Nanobody replacements against ribosome-binding factor A

A phenylalanine on a β-strand, next to a loop and a glutamate-rich helix, marks this site on the target, ribosome-binding factor A from Candidatus Moranbacteria. Every structure here is predicted, and every verdict on binding is computed from those structures rather than measured.

Target: MTYSRIDRINELIKETLAEIIQEEAEISPGVFLTVVKVDTSRDLRYARVFVSVFPERKFQKTIDLLRKKIYSIQGTLNKKLHMKPLPRIEFVADKTEVEADKIEKLLKEIK

Starting nanobody: EVQLVESGGGLVQTGDSLRLSCAASGSSSIFNVMAWFRQAPGKQRELVARVTRRGKAYYADFAKVRFTISRDTAKQTVYLQMSSLRPEDTAVYYCAVASSRGAYWGQGTQVTVSS

The two are predicted to dock like this:
Amino acid sequence: MTYSRIDRINELIKETLAEIIQEEAEISPGVFLTVVKVDTSRDLRYARVFVSVFPERKFQKTIDLLRKKIYSIQGTLNKKLHMKPLPRIEFVADKTEVEADKIEKLLKEIK
Amino acid sequence: EVQLVESGGGLVQTGDSLRLSCAASGSSSIFNVMAWFRQAPGKQRELVARVTRRGKAYYADFAKVRFTISRDTAKQTVYLQMSSLRPEDTAVYYCAVASSRGAYWGQGTQVTVSS
């Protein structure tokens, strides 16, 4: 129904990144990746990206790969979205942090 | 709720072809990626192929020559055409799909290739 500008930006980045990551195709052939959440700062400068990786044991290697390609991924995102300001993305590297953030997000929605 | 219905599995002989299908229902969103995985007895589940919304396909090395993945976005269906089947292709084949809303897995369909 009604949601904030940040929520709209988060969803747009999430959908666009999901496609970009699949097309950039340097992820291991044995890995199935989904973009779970995008959390953009209120000043629109930064966006944290949380992913789910199957199999889970490949999580850290996959994050390392995405981080090595971060400038290419960011560049493609910038070209596709044509928005200003466009947040600088970062991939969350800690699987425990990914799970904790899901819980924290749910609690904030109650407020 | 997204539901995945896999079909096309069965018992075949070495050299035969099979076409697997997986139809997704319960989602109004187009999936960013649709994929096939397989799991042979005693082995880890492995990607066979995946295909993006725009139709770009990626294959495991063993599948690159003999298998073709495709999708029909209007029907929300993904296919795996398997040719020149070998006994080592015997496995449960799983459909997987993903969107910004989440990832979903099918229950699997058995493919058995006899010599």
């Amino acid at each position: 129904m009604t949601y904030s500008r940040i929520d709209r930006i988060n969803e747009l980045i999430k959908e666009t990144l999901a496609e970009i990551i699949q097309e950039e195709a340097e992820i291991s052939p044995g890995v199935f990746l989904t973009v779970v959440k995008v959390d953009t700062s209120r000043d629109l400068r930064y966006a944290r990206v949380f992913v789910s990786v199957f199999p889970e044991r490949k999580f850290q290697k996959t994050i390392d790969l995405l981080r090595k390609k971060i400038y290419s991924i960011q560049g493609t995102l910038n070209k596709k979205l044509h928005m200003k300001p466009l947040p600088r993305i970062e991939f969350v590297a800690d699987k425990t942090e990914v799970e904790a953030d899901k819980i924290e997000k749910l609690l904030k929605e109650i407020k | 709720e997204v539901q995945l219905v896999e079909s096309g599995g069965g018992l075949v002989q070495t050299g035969d072809s099979l076409r697997l299908s997986c139809a997704a229902s319960g989602s109004s969103s187009i999936f960013n990626v649709m994929a096939w995985f397989r799991q042979a007895p005693g082995k880890q589940r492995e990607l066979v192929a995946r295909v993006t919304r725009r139709g770009k396909a990626y294959y495991a090395d063993f599948a690159k020559v003999r298998f073709t993945i495709s999708r029909d976005t209007a029907k929300q269906t993904v296919y795996l055409q398997m040719s020149s089947l070998r006994p080592e292709d015997t496995a449960v084949y799983y459909c997987a799909v993903a969107s910004s809303r989440g990832a979903y897995w099918g229950q699997g369909t058995q493919v058995t290739v006899s010599s």

Numbering runs sequentially along each chain, not by an antibody scheme. Each candidate is made from the parent, the best design so far, and compared with it.

1. Problem: Where does A98I land relative to the parent in predicted binding? Solution: Far below it. The binder's Ala98, in CDR3, rests against the target's Phe32. With isoleucine there, no reliable complex emerges. A greasy side chain might seem to suit an aromatic ring, but this branched one probably needs more room than exists.

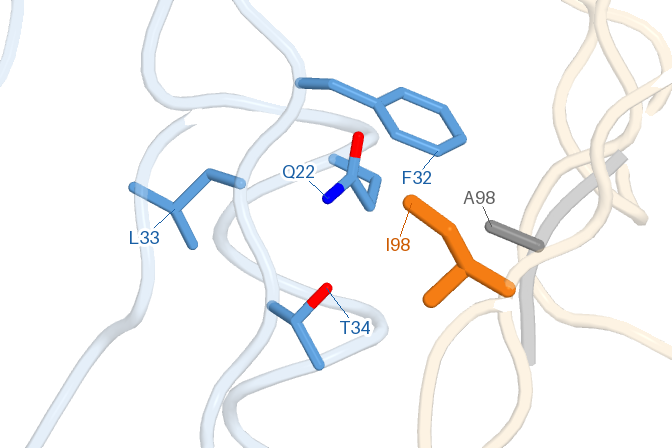
A98I near target Gln22, Phe32, Leu33 and Thr34, with the old side chain gray, the new one orange and target residues blue. Each close-up shows one of several predicted models, with close polar atoms joined by dashes; a bond that most other predictions lack is treated as absent in the text.

2. Problem: Judge K56E: does predicted binding drop? Solution: Yes, steeply. The binder's Lys56, in CDR2, only grazes the target's Glu23, yet the glutamate version finds no dependable placement. Reversing the charge beside an acidic surface likely turns attraction into repulsion.

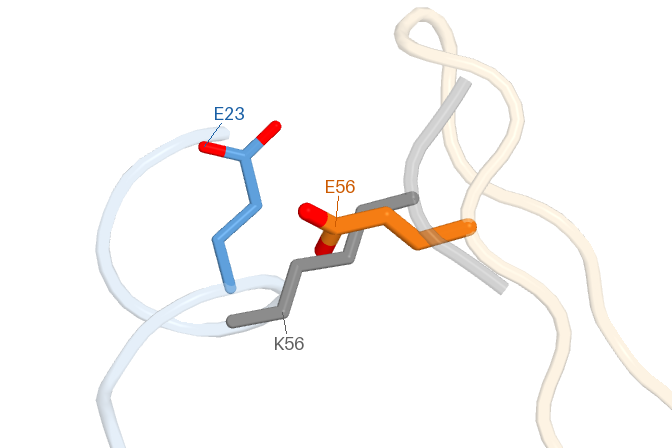
K56E beside target Glu23.

3. Problem: Is A98S expected to bind more tightly or more loosely than the parent? Solution: More tightly. Serine keeps alanine's contact with the target's Phe32, and also packs against and hydrogen-bonds to its Thr34. A hydroxyl seems to supply a polar partner at little cost in space. A98S is carried forward.

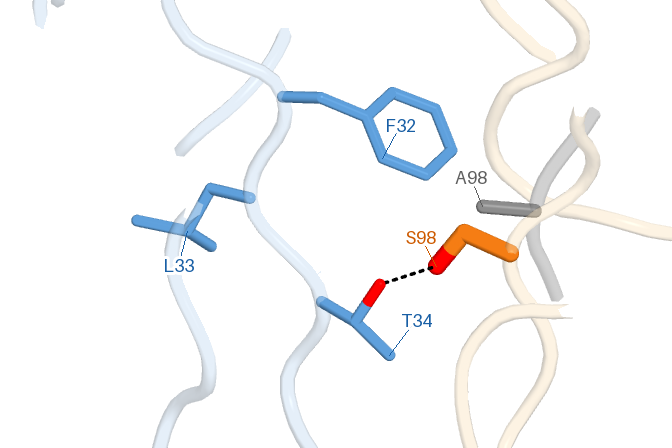
A98S with target Phe32, Leu33 and Thr34.

4. Problem: Is A103L predicted to bind more tightly than the parent? Solution: No, less tightly. The binder's Ala103, in CDR3, brushes the target's Phe32 and Thr34. Leucine packs against Phe32, but across the interface the binder's Arg50 loses its packing on target Ile27, and its Thr52 and Arg54 lose theirs on target Glu23. The extra bulk may tilt the nanobody.

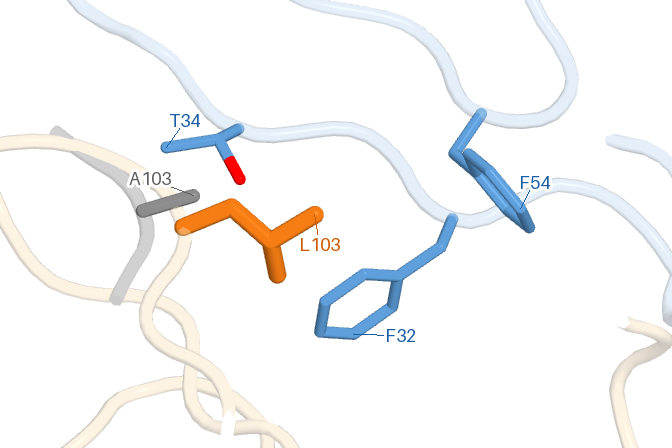
A103L with target Phe32, Thr34 and Phe54.

5. Problem: Does R54N with Y58H raise, lower or preserve predicted binding? Solution: It lowers it greatly. In the parent's CDR2, Arg54 lies against the target's Glu19 and Glu23 and forms a salt bridge with Glu19, though it also nears the target's positive Lys80. The binder's Tyr58 hydrogen-bonds to the backbone of target Gln22. The candidate has no convincing bound arrangement. Lost charge and shorter reach are both plausible causes, but cannot be separated.

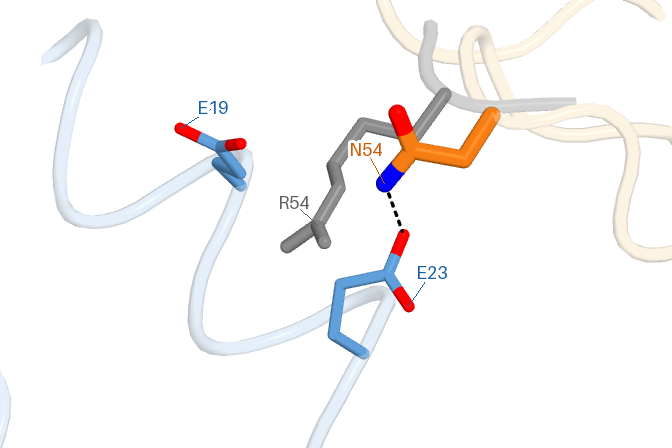
R54N with target Glu19 and Glu23.

6. Problem: Where does Y58D fall against the parent in modelled binding? Solution: Below it. Aspartate loses tyrosine's hydrogen bond to the target's Gln22 backbone and makes no lasting contact. The binder's Arg50 also loses its bond to the target's Pro29 backbone, and its Ser98 stops packing against target Thr34. Aspartate is probably too short, and its charge unhelpful here.

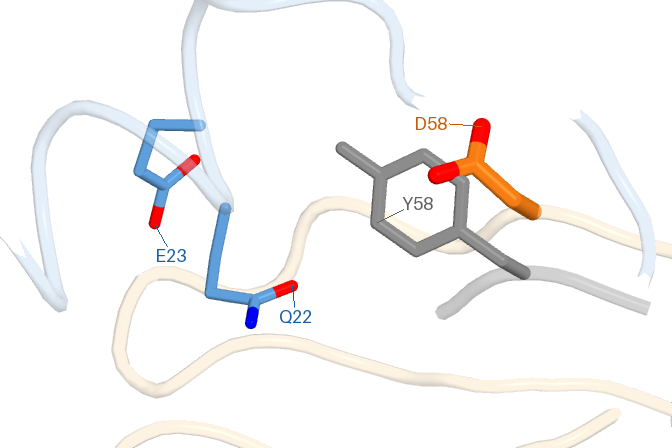
Y58D with target Gln22 and Glu23.

7. Problem: Judge A103Y: does computed binding drop? Solution: Yes, it drops. Where alanine makes only glancing contact, tyrosine presses on the target's Phe32, Thr34 and Ser52, but the binder's Thr52 no longer packs against target Glu23. As with leucine, added contact at this position seems to cost fit in CDR2.

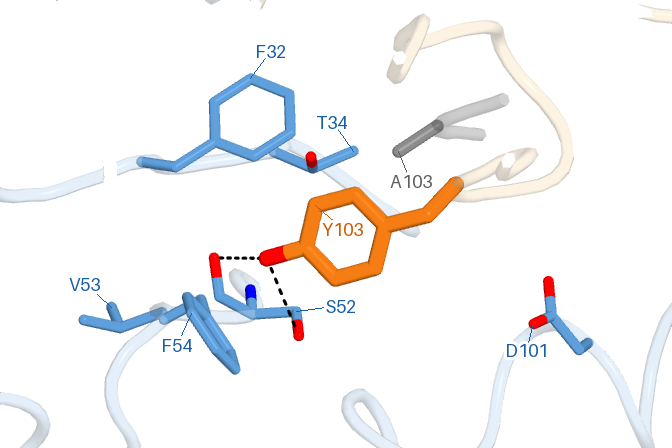
A103Y among target Phe32, Thr34, Ser52 and Phe54.

8. Problem: Should we expect N32R to bind more tightly or more loosely than the parent? Solution: Much more loosely. The binder's Asn32, in CDR1, sits against Ala18 on the target's helix, and arginine leaves no trustworthy complex. The helix carries glutamates, but so long a side chain may not fit, or may bring its charge near the target's Lys14.

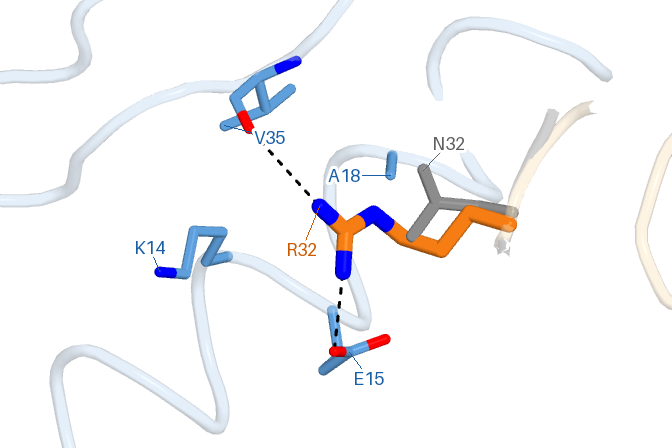
N32R with target Lys14, Glu15 and Ala18.

9. Problem: Is S98H predicted to bind more tightly than the parent? Solution: No, far less tightly. The binder's Ser98 fits against the target's Phe32 and Thr34 and hydrogen-bonds to the latter; with histidine, the binder cannot be placed with confidence. Histidine can form hydrogen bonds too, so its failure, like isoleucine's, suggests a size limit.

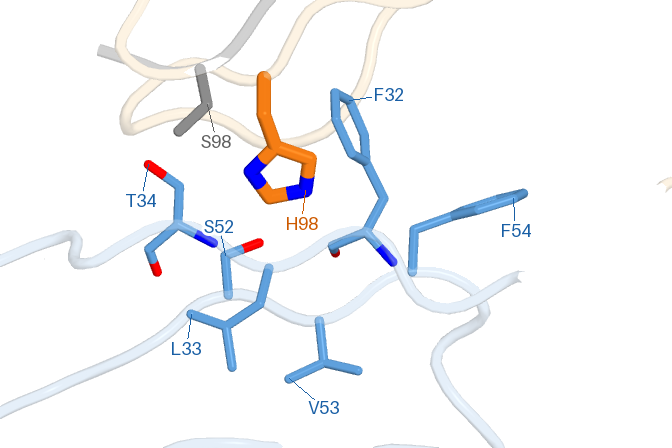
S98H with target Phe32, Leu33 and Thr34.

10. Problem: Does S29V with S99T raise, lower or preserve expected binding? Solution: It raises it. Binder position 29, in CDR1, has no stable target contact before or after. In CDR3, Ser99 skims the target's Thr34 and Val35, and threonine skims only Thr34. Elsewhere, the binder's Ile30 now packs against target Glu15, and its Arg50 and Ser98 gain hydrogen bonds to the backbones of target Ile27 and Leu33 respectively, while its Ser100 stops packing against target Lys14. The β-branched side chains may reshape the loops, though neither can be credited alone. Both are carried forward.

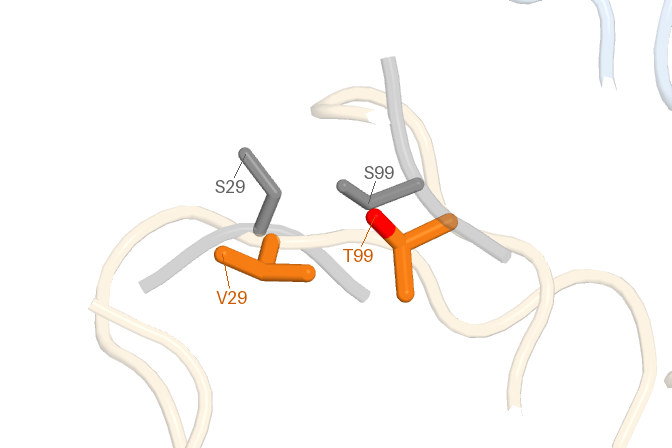
S99T and S29V, with no target residue near enough to draw.

11. Problem: Where does I30V with S98E land relative to the parent in predicted binding? Solution: Far below it. Valine loses isoleucine's contact with the target's Glu15. Glutamate packs against the target's Phe32 and Thr34 but lacks serine's hydrogen bonds to Thr34 and the Leu33 backbone. The binder's Arg50 also loses its bond to target Gln22, and a new contact between binder Ser100 and target Glu15 does not compensate. Crowding at position 98 would match earlier candidates, but either replacement may contribute.

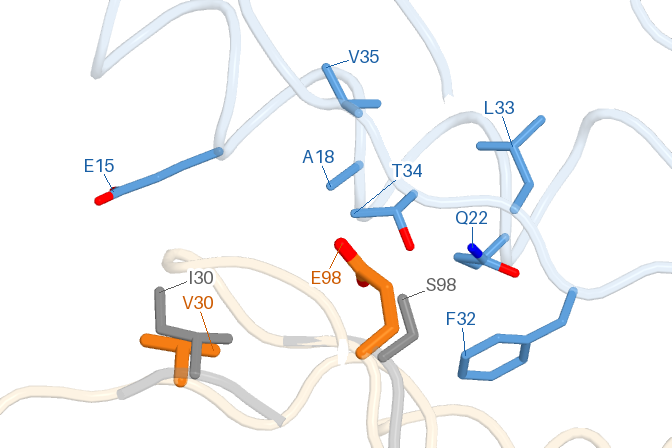
S98E and I30V with target Glu15, Phe32, Leu33 and Thr34.

12. Problem: Judge R50I with A103Y: does modelled binding drop? Solution: Yes, sharply. The parent's Arg50, in CDR2, hydrogen-bonds to the target's Gln22 and to the backbone of its Ile27, Ser28, Pro29 and Val31, while the binder's Ala103 rests on target Thr34. The candidate yields no reliable complex. Isoleucine's side chain cannot donate hydrogen bonds, which probably matters, but A103Y was already unfavorable alone in an earlier parent.

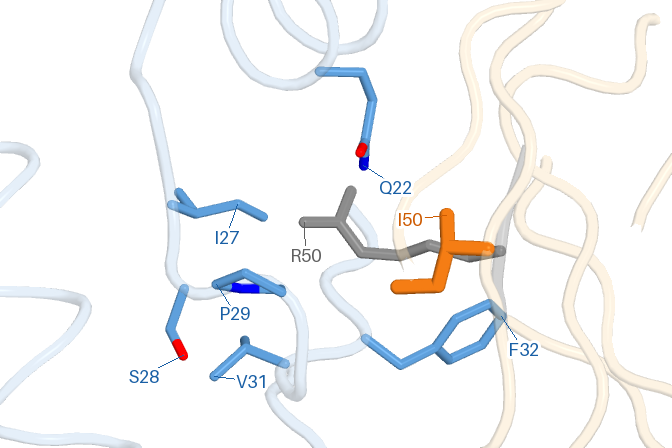
R50I, laid onto the parent's pose, with target Gln22, Ile27, Ser28, Pro29 and Val31.

13. Problem: Is G102R expected to bind more tightly or more loosely than the parent? Solution: Far more loosely. The binder's Gly102, in CDR3, makes only faint contact with the target's Thr34, yet with arginine no dependable arrangement appears. The contacts do not explain this; the loop may need glycine's flexibility or small size.

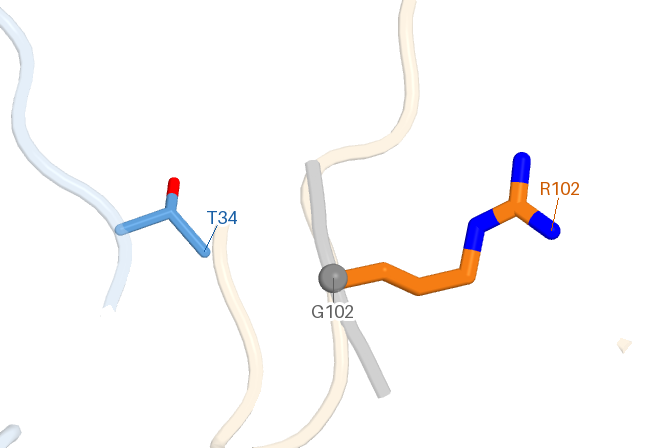
G102R beside target Thr34.

14. Problem: Is I30V with S100P predicted to bind more tightly than the parent? Solution: No, much less tightly. Valine again loses touch with the target's Glu15. Proline, in CDR3, keeps serine's backbone hydrogen bond to the target's Lys14 and adds packing there. However, the binder's Arg50 and Ser98 lose their bonds to the backbones of target Ile27 and Leu33, and its Tyr58 comes off target Pro29. Either the shorter side chain or a stiffened loop could be responsible.

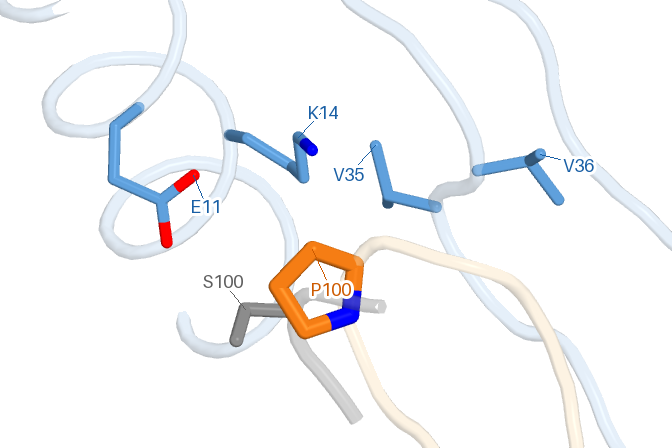
S100P, with the parent laid onto the new pose, near target Glu11, Lys14, Val35 and Val36.

15. Problem: Does N32H with V97T raise, lower or preserve computed binding? Solution: It raises it. Histidine keeps asparagine's contact with the target's Ala18 and extends to its Glu19. Threonine, like valine at this CDR3 position, just brushes target Phe32. The binder's Arg53 and Arg54 gain backbone hydrogen bonds to target Glu23, and its Arg50 gains packing on target Pro29 but gives up its bond to target Gln22. Binder Trp105 leaves target Phe54. A compact ring may suit the helix better than arginine did, though its effect is not isolated. Both replacements are carried forward.

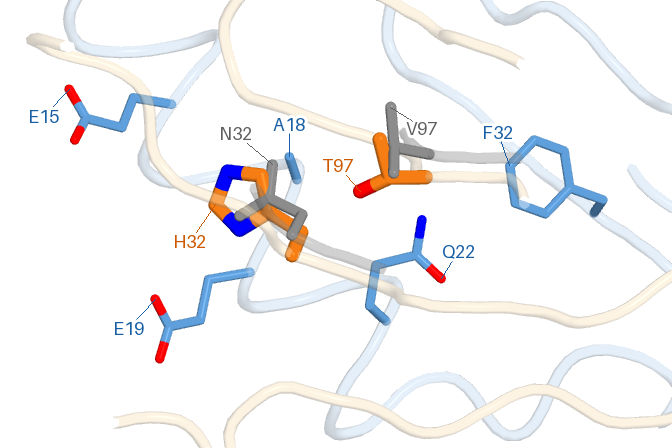
N32H and V97T with target Ala18, Glu19 and Phe32.

16. Problem: Where does R50K with A103K stand against the parent in predicted binding? Solution: Far below it. Lys50 keeps arginine's packing on the target's Pro29 and its bonds to the Ser28 and Val31 backbones, but loses those to Ile27 and Pro29, along with the Ile27 packing. Lys103 lies against target Phe32, whereas alanine lay against Thr34, and binder Trp105 regains target Phe54. Lysine's single amino group probably cannot match arginine's broad guanidinium, although bulk at position 103 may share the blame.

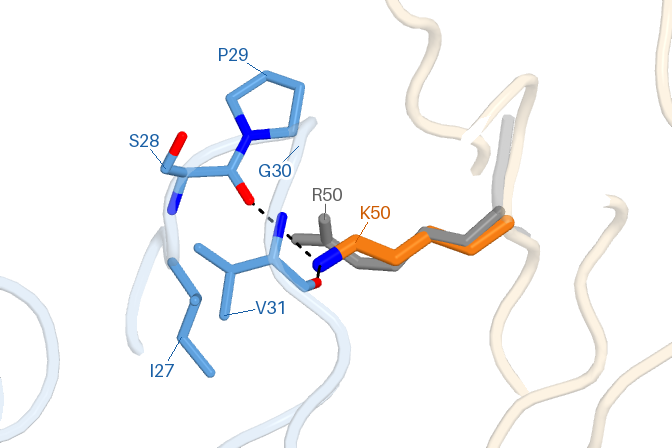
R50K with target Ile27, Ser28, Pro29, Gly30 and Val31.

The best design is candidate 15, carrying S29V, N32H, V97T, A98S and S99T. It is predicted to bind far better than the starting nanobody, with a confidently modelled interface.

Final nanobody: EVQLVESGGGLVQTGDSLRLSCAASGSSVIFHVMAWFRQAPGKQRELVARVTRRGKAYYADFAKVRFTISRDTAKQTVYLQMSSLRPEDTAVYYCATSTSRGAYWGQGTQVTVSS

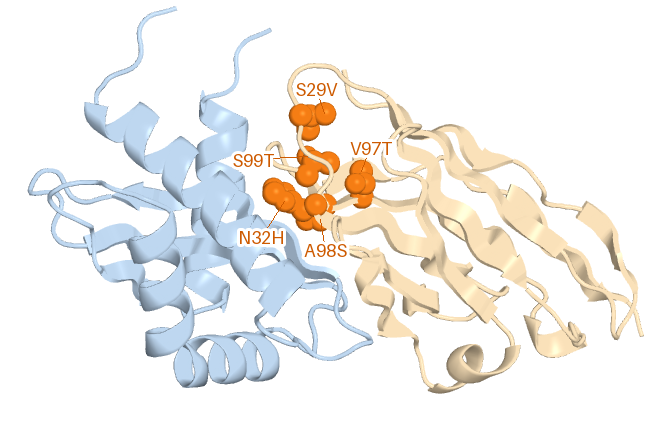
The final complex, with the target pale blue, the binder pale orange and side chains that differ from the start as orange spheres.

On the target's strands, the predictions favor surrounding Phe32 with the binder's small Ala35 and Ala96 and aromatic Phe37 and Trp105, with a serine at binder position 98 bonding to target Leu33 and Thr34. For the target's loop, they favor Arg50 bonding to the backbone and Tyr58 against target Pro29. Along the helix, they favor the binder's Ile30 at target Glu15 and a compact residue such as His32 at target Ala18. The target's Glu19, Glu23 and Glu26 are met by a positive CDR2: Arg53, Arg54 and Lys56. Several of these preferences rest on paired replacements or contacts alone. The predictions disfavor larger side chains at binder positions 98, 102 and 103, arginine at 32, acids at 56 and 58, and local packing gained at the expense of CDR2's contacts.